Interviewer: The target is the ATP synthase epsilon chain from Planctomycetota, possibly just one domain of it: MSDFTKPLKCVIISPAGKLLDCSAVGVTFIAHDGSVGVLSNHMPMLCELGLGIMEVELVSTAPKTTPKKFALIDGGFALIHSNMINIIANDAVPGWDLKKEKIDILIESGKKKIKGVPETSEIYTHQTKKNALLEKLVAIAG

The starting binder is a nanobody: DVQLVESGGGLVQPGGSLRLSCAASESISSISALAWYRQGPGEQRELVAVIVTGRGTIYADSVKGRFTISRDNAKNMVYLLMSNLRPEDTAVYYCNRIEDEPWGQGTQVTVSS

Folding the sequences together gives this model.
Amino acid sequence: MSDFTKPLKCVIISPAGKLLDCSAVGVTFIAHDGSVGVLSNHMPMLCELGLGIMEVELVSTAPKTTPKKFALIDGGFALIHSNMINIIANDAVPGWDLKKEKIDILIESGKKKIKGVPETSEIYTHQTKKNALLEKLVAIAG
Amino acid sequence: DVQLVESGGGLVQPGGSLRLSCAASESISSISALAWYRQGPGEQRELVAVIVTGRGTIYADSVKGRFTISRDNAKNMVYLLMSNLRPEDTAVYYCNRIEDEPWGQGTQVTVSS
């Protein structure tokens, strides 16, 4: 075992509370300008989060198993330092412990928010993308 | 390590206001994110507000529109302005970096008629 590396501590916090506090092999998230991957001992970084599905690769005791958790993140900040990544999200939907009824409610709520909004507006395009990602989250987490 | 000392708590009636202060032992100008947390009786500590240098603020749903976090780098201070206080805001309030140890003593806020 020559690859002993201190696991990355991953914390996700949203206005609704702390959603995740775990040890991870790696984390991938969507920054405002693209996808970012973070492994152990990553350089300190602060970046703005975009809209996207974040992937957390958990530490596993099985050699060929890499358990993963997924969450939809809609804005906020990622703070990386001291072998820790803190996701401070404006909004986040965890893919674990997911109830499909709650996702359907979120999608329907989003459709109501854009009712009568021009399809070319940023509000409309953002919400449409978010609804599609919510459906994807159910598919990949389910 | 930076020490953060909370003050400004007290007893206030519902609908009232308080400003909490957090004094840092060292310069905070290089600290990217500072936060207020609170812990009510028998509850887990929860995030209340975050201020990210040069970027913005994030608030818990329970306090949005009523609380304002700010920082003064010249004075090495972080503030939490609380307005329209409710009994459920009763808690010990802590100032810290995000999810960091150790925690200070906090400052007690009690909202009661």

Where does it sit?

Designer: On a largely hydrophobic patch of the target's strands. The binder's CDR2 loop meets target Leu46, Phe77 and Ile88, its framework meets target Ile13 and Pro15, and its CDR3 reaches target Val11, Ile13, Lys18 and Asn86. Numbering is sequential along each chain and follows no antibody scheme. Structures and outcomes alike are computed, not measured, with each change judged by its predicted interface.

Interviewer: What happens with p.Val52Thr and p.Ile98Arg in the binder?

Designer: Val52 in CDR2 rests against target Leu46 and Phe77, and Ile98 in CDR3 against target Asn86. Predicted binding is far weaker, so the starting design stays. No reliable pose emerges. Polarity or charge probably suits this greasy patch poorly, but either change could be responsible.

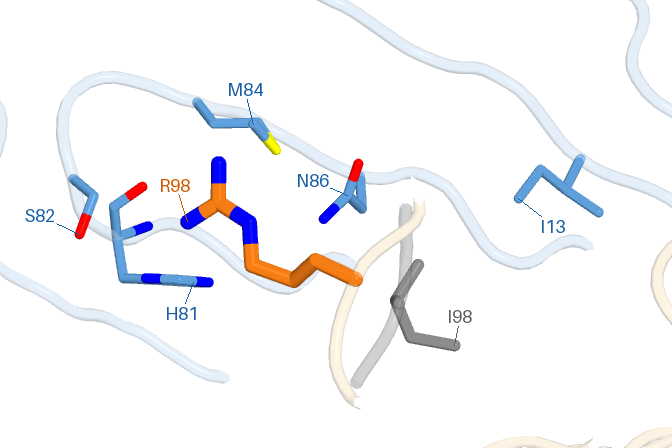
The p.Ile98Arg change is overlaid on the earlier pose near target Met84 and Asn86, with the old side chain gray, the new one orange and target residues blue. The close-ups each come from a single predicted structure, whose polar contacts are dashed; some don't hold up in repeat predictions, and the text doesn't count them.

Interviewer: What about p.Gly56Ala?

Designer: Gly56 in CDR2 has no lasting contact with the target. With alanine, predicted binding is stronger, making this the best design so far. The added methyl group meets target Phe77, while binder Ile58 leaves that ring. A small nonpolar contact, and perhaps a less flexible loop, could explain the gain.

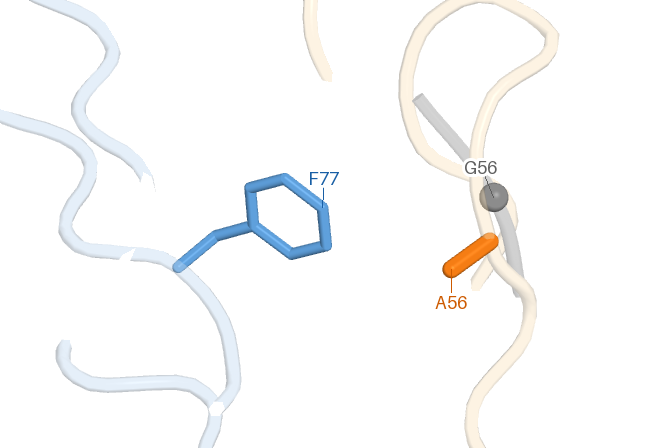
The p.Gly56Ala change is shown beside target Phe77.

Interviewer: From there, how do p.Ala56Ser, p.Ile58Ser and p.Ile98Arg fare?

Designer: Ala56 touches target Phe77, Ile58 in CDR2 lies against target Pro15 and Ile88, and Ile98 meets target Asn86 and Ile88. This candidate has much weaker predicted binding and is dropped. Its placement is uncertain. Replacing hydrophobic side chains with polar ones is the likely cost, though the changes cannot be separated.

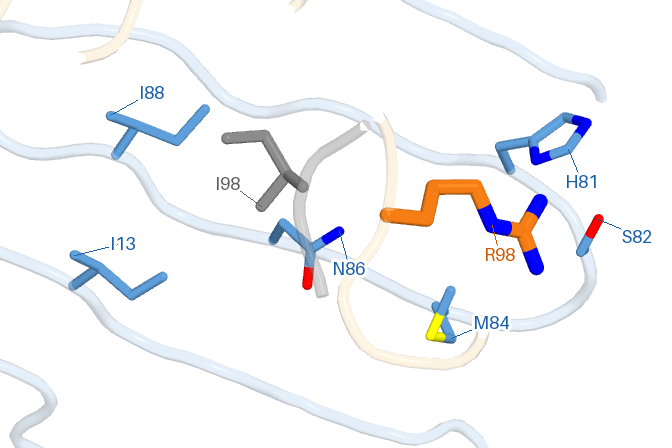
The p.Ile98Arg change is laid onto the earlier pose near target Ile13, Asn86 and Ile88.

Interviewer: And p.Ser32Asn, p.Val52Leu and p.Thr53Asn?

Designer: The original residues gather around target Leu46. Ser32 in CDR1 touches it, Thr53 in CDR2 grazes it, and Val52 spans it and target Phe77. Predicted binding is far weaker, and none is kept. Larger side chains might crowd this spot, but there is no dependable pose to check.

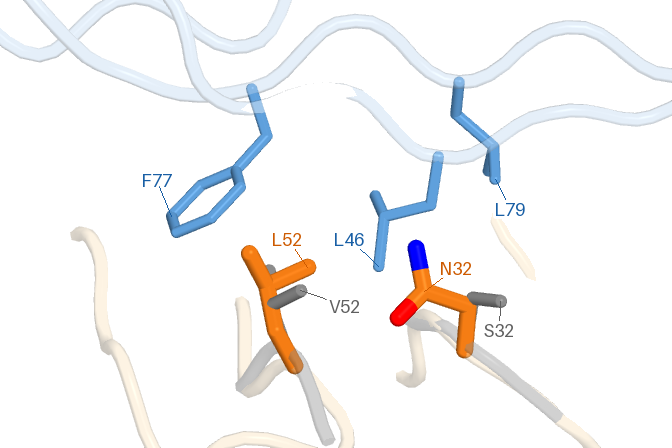
The p.Ser32Asn and p.Val52Leu changes are overlaid on the earlier pose by target Leu46, Phe77 and Leu79.

Interviewer: What comes of p.Ile58Leu with p.Glu99Pro?

Designer: Ile58 contacts target Pro15 and Ile88. Glu99 in CDR3 lies on target Val11 and Ile13 and forms a salt bridge with target Lys18, though the like-charged target Asp21 is close. Predicted binding is weaker, so the pair is set aside. Leu58 reaches target Phe77, Ile88, Ala89 and Asn90, and Pro99 meets target Met84. Binder Ala60 now touches target Pro15, but binder Asp61 loses its contact and backbone hydrogen bond there. Losing that bond and the salt bridge may outweigh the new packing.

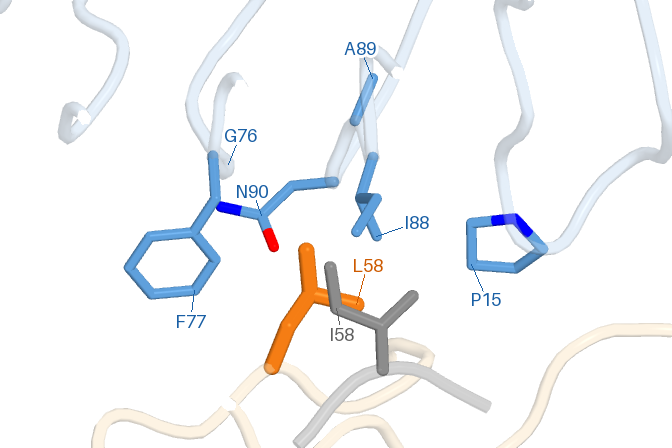
The p.Ile58Leu change appears among target Phe77, Ile88, Ala89 and Asn90.

Interviewer: Suppose p.Ser32Asn and p.Val52Leu come with Thr53 left alone?

Designer: Ser32 and Val52 again start against target Leu46, with Val52 also on target Phe77. The result is far weaker predicted binding, and the best design so far stands. The pose is unreliable, but the pair evidently does harm without the change at 53. Which member matters is unresolved.

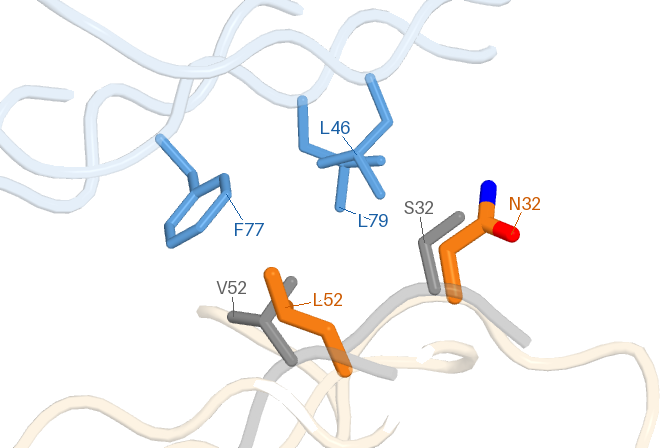
The p.Val52Leu and p.Ser32Asn changes are shown with target Leu46, Phe77 and Leu79.

Interviewer: How about p.Ile58Gly and p.Ile98Asn?

Designer: Both isoleucines touch target Ile88, with Ile58 also on target Pro15 and Ile98 on target Asn86. Predicted binding becomes much weaker, and both changes are discarded. The binder cannot be placed with confidence. Removing one side chain and making the other polar plausibly strips hydrophobic cover from target Ile88.

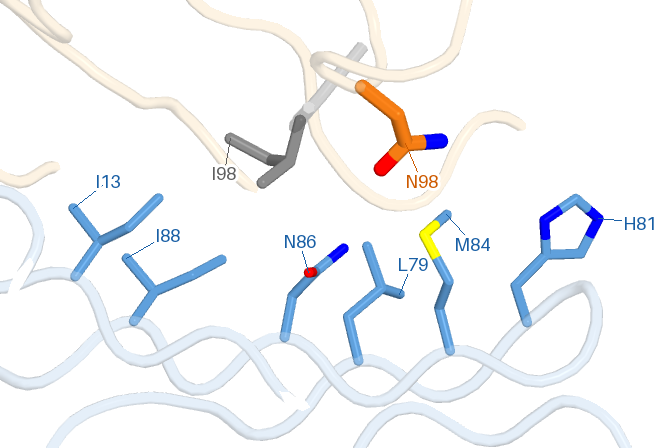
The p.Ile98Asn change is superimposed on the earlier pose near target Ile13, Asn86 and Ile88.

Interviewer: What do p.Val52Leu, p.Arg55Gly and p.Ile58Val do together?

Designer: Within CDR2, Val52 contacts target Leu46 and Phe77, Arg55 has no steady partner, and Ile58 contacts target Pro15 and Ile88. Predicted binding is far weaker, so nothing carries forward. Without a trustworthy pose, contacts cannot explain the loss.

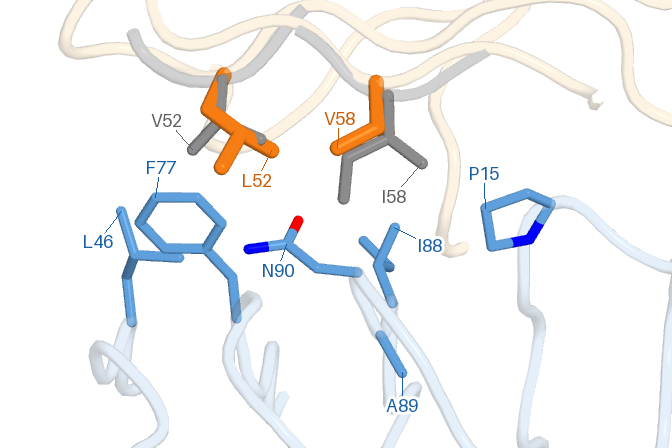
The p.Ile58Val and p.Val52Leu changes are laid onto the earlier pose beside target Pro15, Leu46, Phe77 and Ile88.

Interviewer: And p.Ile58Val alone?

Designer: Ile58 bridges target Pro15 and Ile88. Shortening it by one carbon makes predicted binding far weaker, so isoleucine stays. No convincing pose results, but valine is also hydrophobic, which suggests that reach matters here. This change alone could account for the previous candidate's loss.

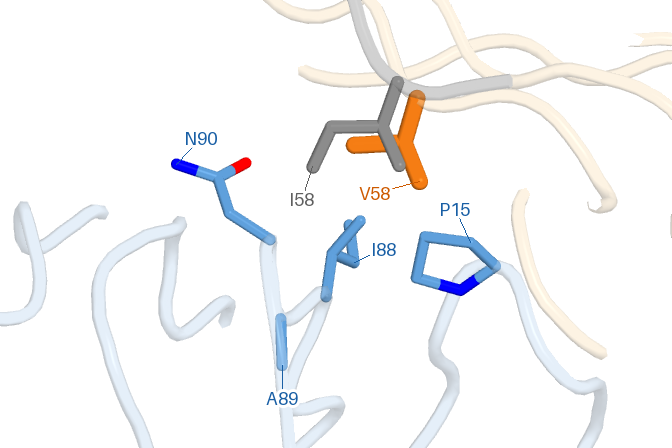
The p.Ile58Val change is shown with target Pro15, Ile88, Ala89 and Asn90.

Interviewer: What about p.Ile31Leu, p.Ile58Leu and p.Glu99Pro?

Designer: Ile31 in CDR1 has no consistent contact. Ile58 touches target Pro15 and Ile88, while Glu99 meets target Val11 and Ile13 and pairs with target Lys18. Predicted binding is stronger, and all three join Ala56 in the best design so far.

Leu31 reaches target His81, Leu58 covers target Pro15, Ile88, Ala89 and Asn90, and Pro99 sits on target Val11 and Met84. Binder Leu47 shifts from target Ile13 to Ser14 and Pro15, binder Val52 gains target Leu79, and binder Asp61 loses its hold on target Pro15. The changes at 58 and 99 are unfavorable as a pair, so Leu31 makes the difference in this combination, perhaps by settling the binder into a position that suits them.

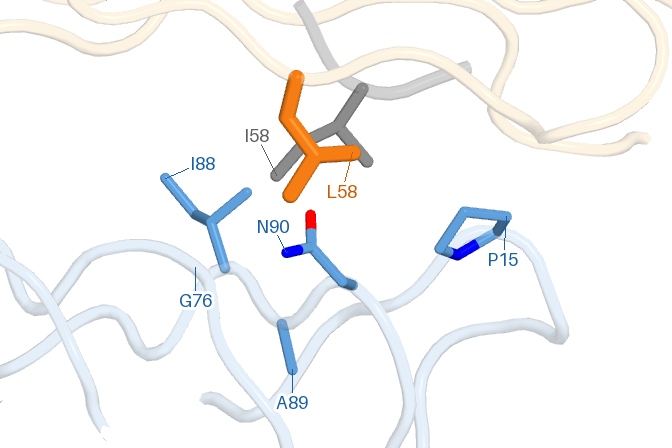
The p.Ile58Leu change appears beside target Pro15, Ile88, Ala89 and Asn90.

Interviewer: How does that design respond to p.Val52Ile and p.Gly54Pro?

Designer: Val52 now lies against target Leu46 and Leu79, while Gly54 in CDR2 makes no stable contact. The pair gives stronger predicted binding and is carried forward. Ile52 touches target Leu46 and Phe77, and Pro54 still has no steady partner. Isoleucine adds bulk while keeping valine's branching near the backbone, and proline may stiffen the loop. Either could supply the gain.

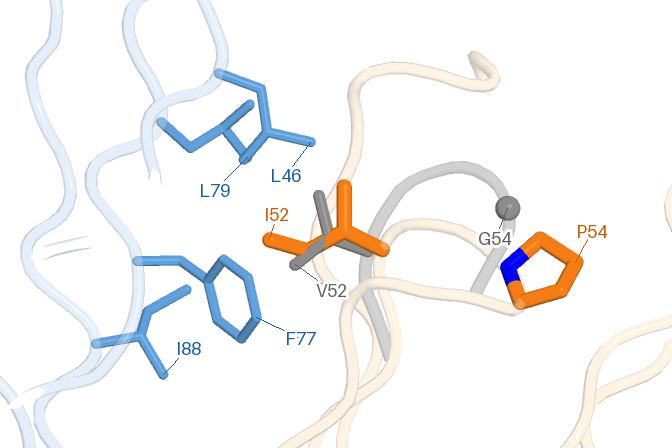
The p.Val52Ile and p.Gly54Pro changes are shown with target Leu46, Phe77 and Leu79.

Interviewer: What follows from p.Val50Gln, p.Arg55Ser and p.Leu58Ile?

Designer: Val50 in CDR2 rests on target Ile88, Arg55 brushes target Phe77, and Leu58 spans target Pro15 and Ile88 through Asn90. Predicted binding is much weaker, and the candidate is dropped. Its pose is uncertain. Burying a polar glutamine could be costly, or isoleucine may no longer fit at 58, but no change is isolated.

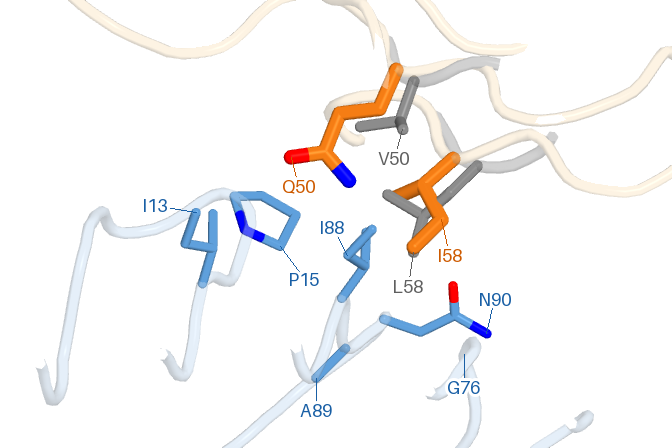
The p.Leu58Ile and p.Val50Gln changes appear near target Ile13, Pro15 and Ile88.

Interviewer: And p.Leu31Tyr, p.Val50Phe and p.Ile98Met?

Designer: Leu31 now only skims target Pro44, Leu79 and His81. Val50 touches target Ile88, and Ile98 meets target Ile13, Asn86 and Ile88. Far weaker predicted binding leaves the best design so far in place. Tyr31 lies against target Pro44 and His81, Phe50 keeps target Ile88, and Met98 keeps target Ile13 and Ile88 but loses Asn86. Elsewhere, binder Leu47, Ile52 and Ala60 lose target Ser14, Phe77 and Pro15, respectively. The added bulk may pry those contacts apart.

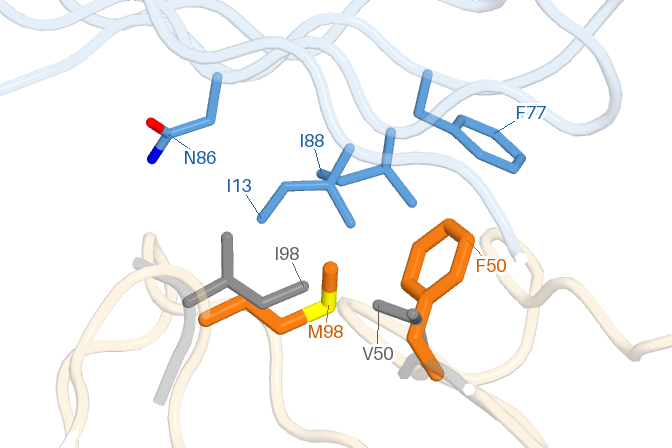
The p.Ile98Met and p.Val50Phe changes are shown with target Ile13, Phe77, Asn86 and Ile88.

Interviewer: What happens with p.Thr53Asn, p.Leu58Val and p.Ile98Ser?

Designer: Thr53 lightly touches target Leu46, Leu58 covers target Pro15 and Ile88 through Asn90, and Ile98 contacts target Ile13, Asn86 and Ile88. Predicted binding turns out far weaker, so these are not kept. There is no reliable placement, but the loss fits the earlier result for valine at 58, and serine at 98 may remove further packing.

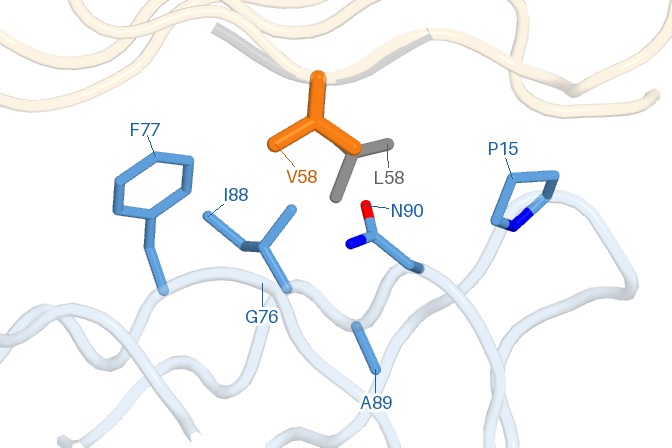
The p.Leu58Val change is overlaid on the earlier pose near target Pro15, Ile88, Ala89 and Asn90.

Interviewer: How do p.Ser32Phe, p.Arg55Gly and p.Glu101Gln fare?

Designer: Ser32 grazes target Leu79, Arg55 brushes target Phe77, and Glu101 in CDR3 forms a salt bridge with target Lys18. With these changes, predicted binding is much weaker, and they are set aside. The pose is unresolved. Crowding by phenylalanine, a looser loop and loss of the charge pair are all possible causes.

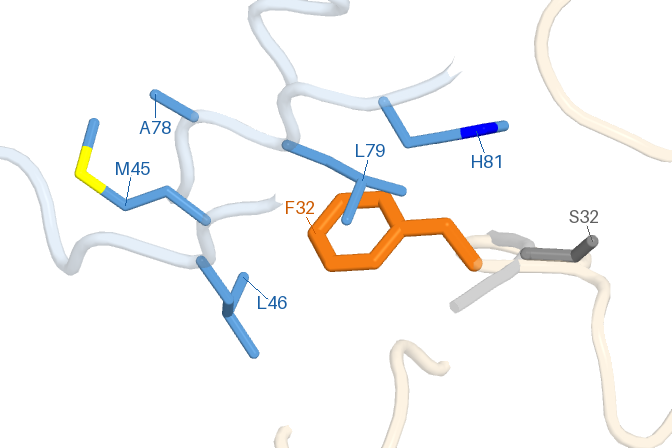
The p.Ser32Phe change is laid onto the earlier pose near target Leu46, Leu79 and His81.

Interviewer: Which design is best overall?

Designer: The one carrying p.Ile31Leu, p.Val52Ile, p.Gly54Pro, p.Gly56Ala, p.Ile58Leu and p.Glu99Pro. Its predicted binding is far stronger than the starting design's, and its interface is modelled with confidence. Its sequence is: DVQLVESGGGLVQPGGSLRLSCAASESISSLSALAWYRQGPGEQRELVAVIITPRATLYADSVKGRFTISRDNAKNMVYLLMSNLRPEDTAVYYCNRIPDEPWGQGTQVTVSS

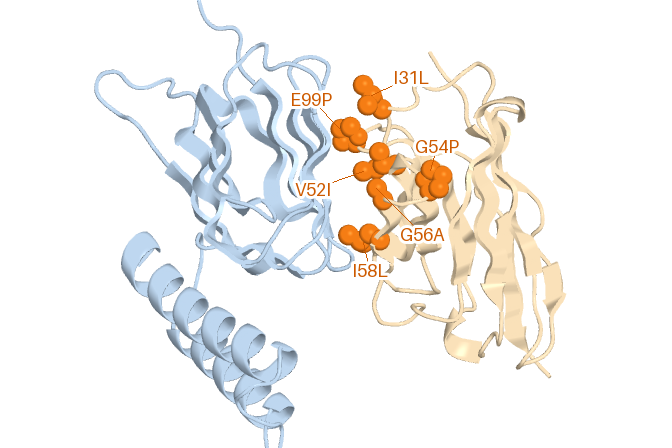
The whole final complex shows the target in pale blue and the binder in pale orange, with side chains that differ from the start as orange spheres.

Interviewer: So what does this target want from a binder?

Designer: The predictions favor closely fitted aliphatic side chains. Binder Val50, Leu58 and Ile98 surround target Ile88, while Ile52 and a small Ala56 cover target Phe77, with Ile52 also on target Leu46. Framework Leu47 and Ala60 join Leu58 at target Pro15. Binder Pro99 meets target Val11 and Met84, and an acidic Glu101 pairs with target Lys18. Leu58 and Pro99 are favored when Leu31 accompanies them.

The clearest thing to avoid is shortening position 58 to valine. Less certainly, because those changes come in groups, the predictions disfavor polar or charged residues at 50, 52 and 98, leucine at 52, larger residues at 32, and aromatic bulk at 31 and 50. On this surface, a side chain's length and branching appear to matter along with its hydrophobicity.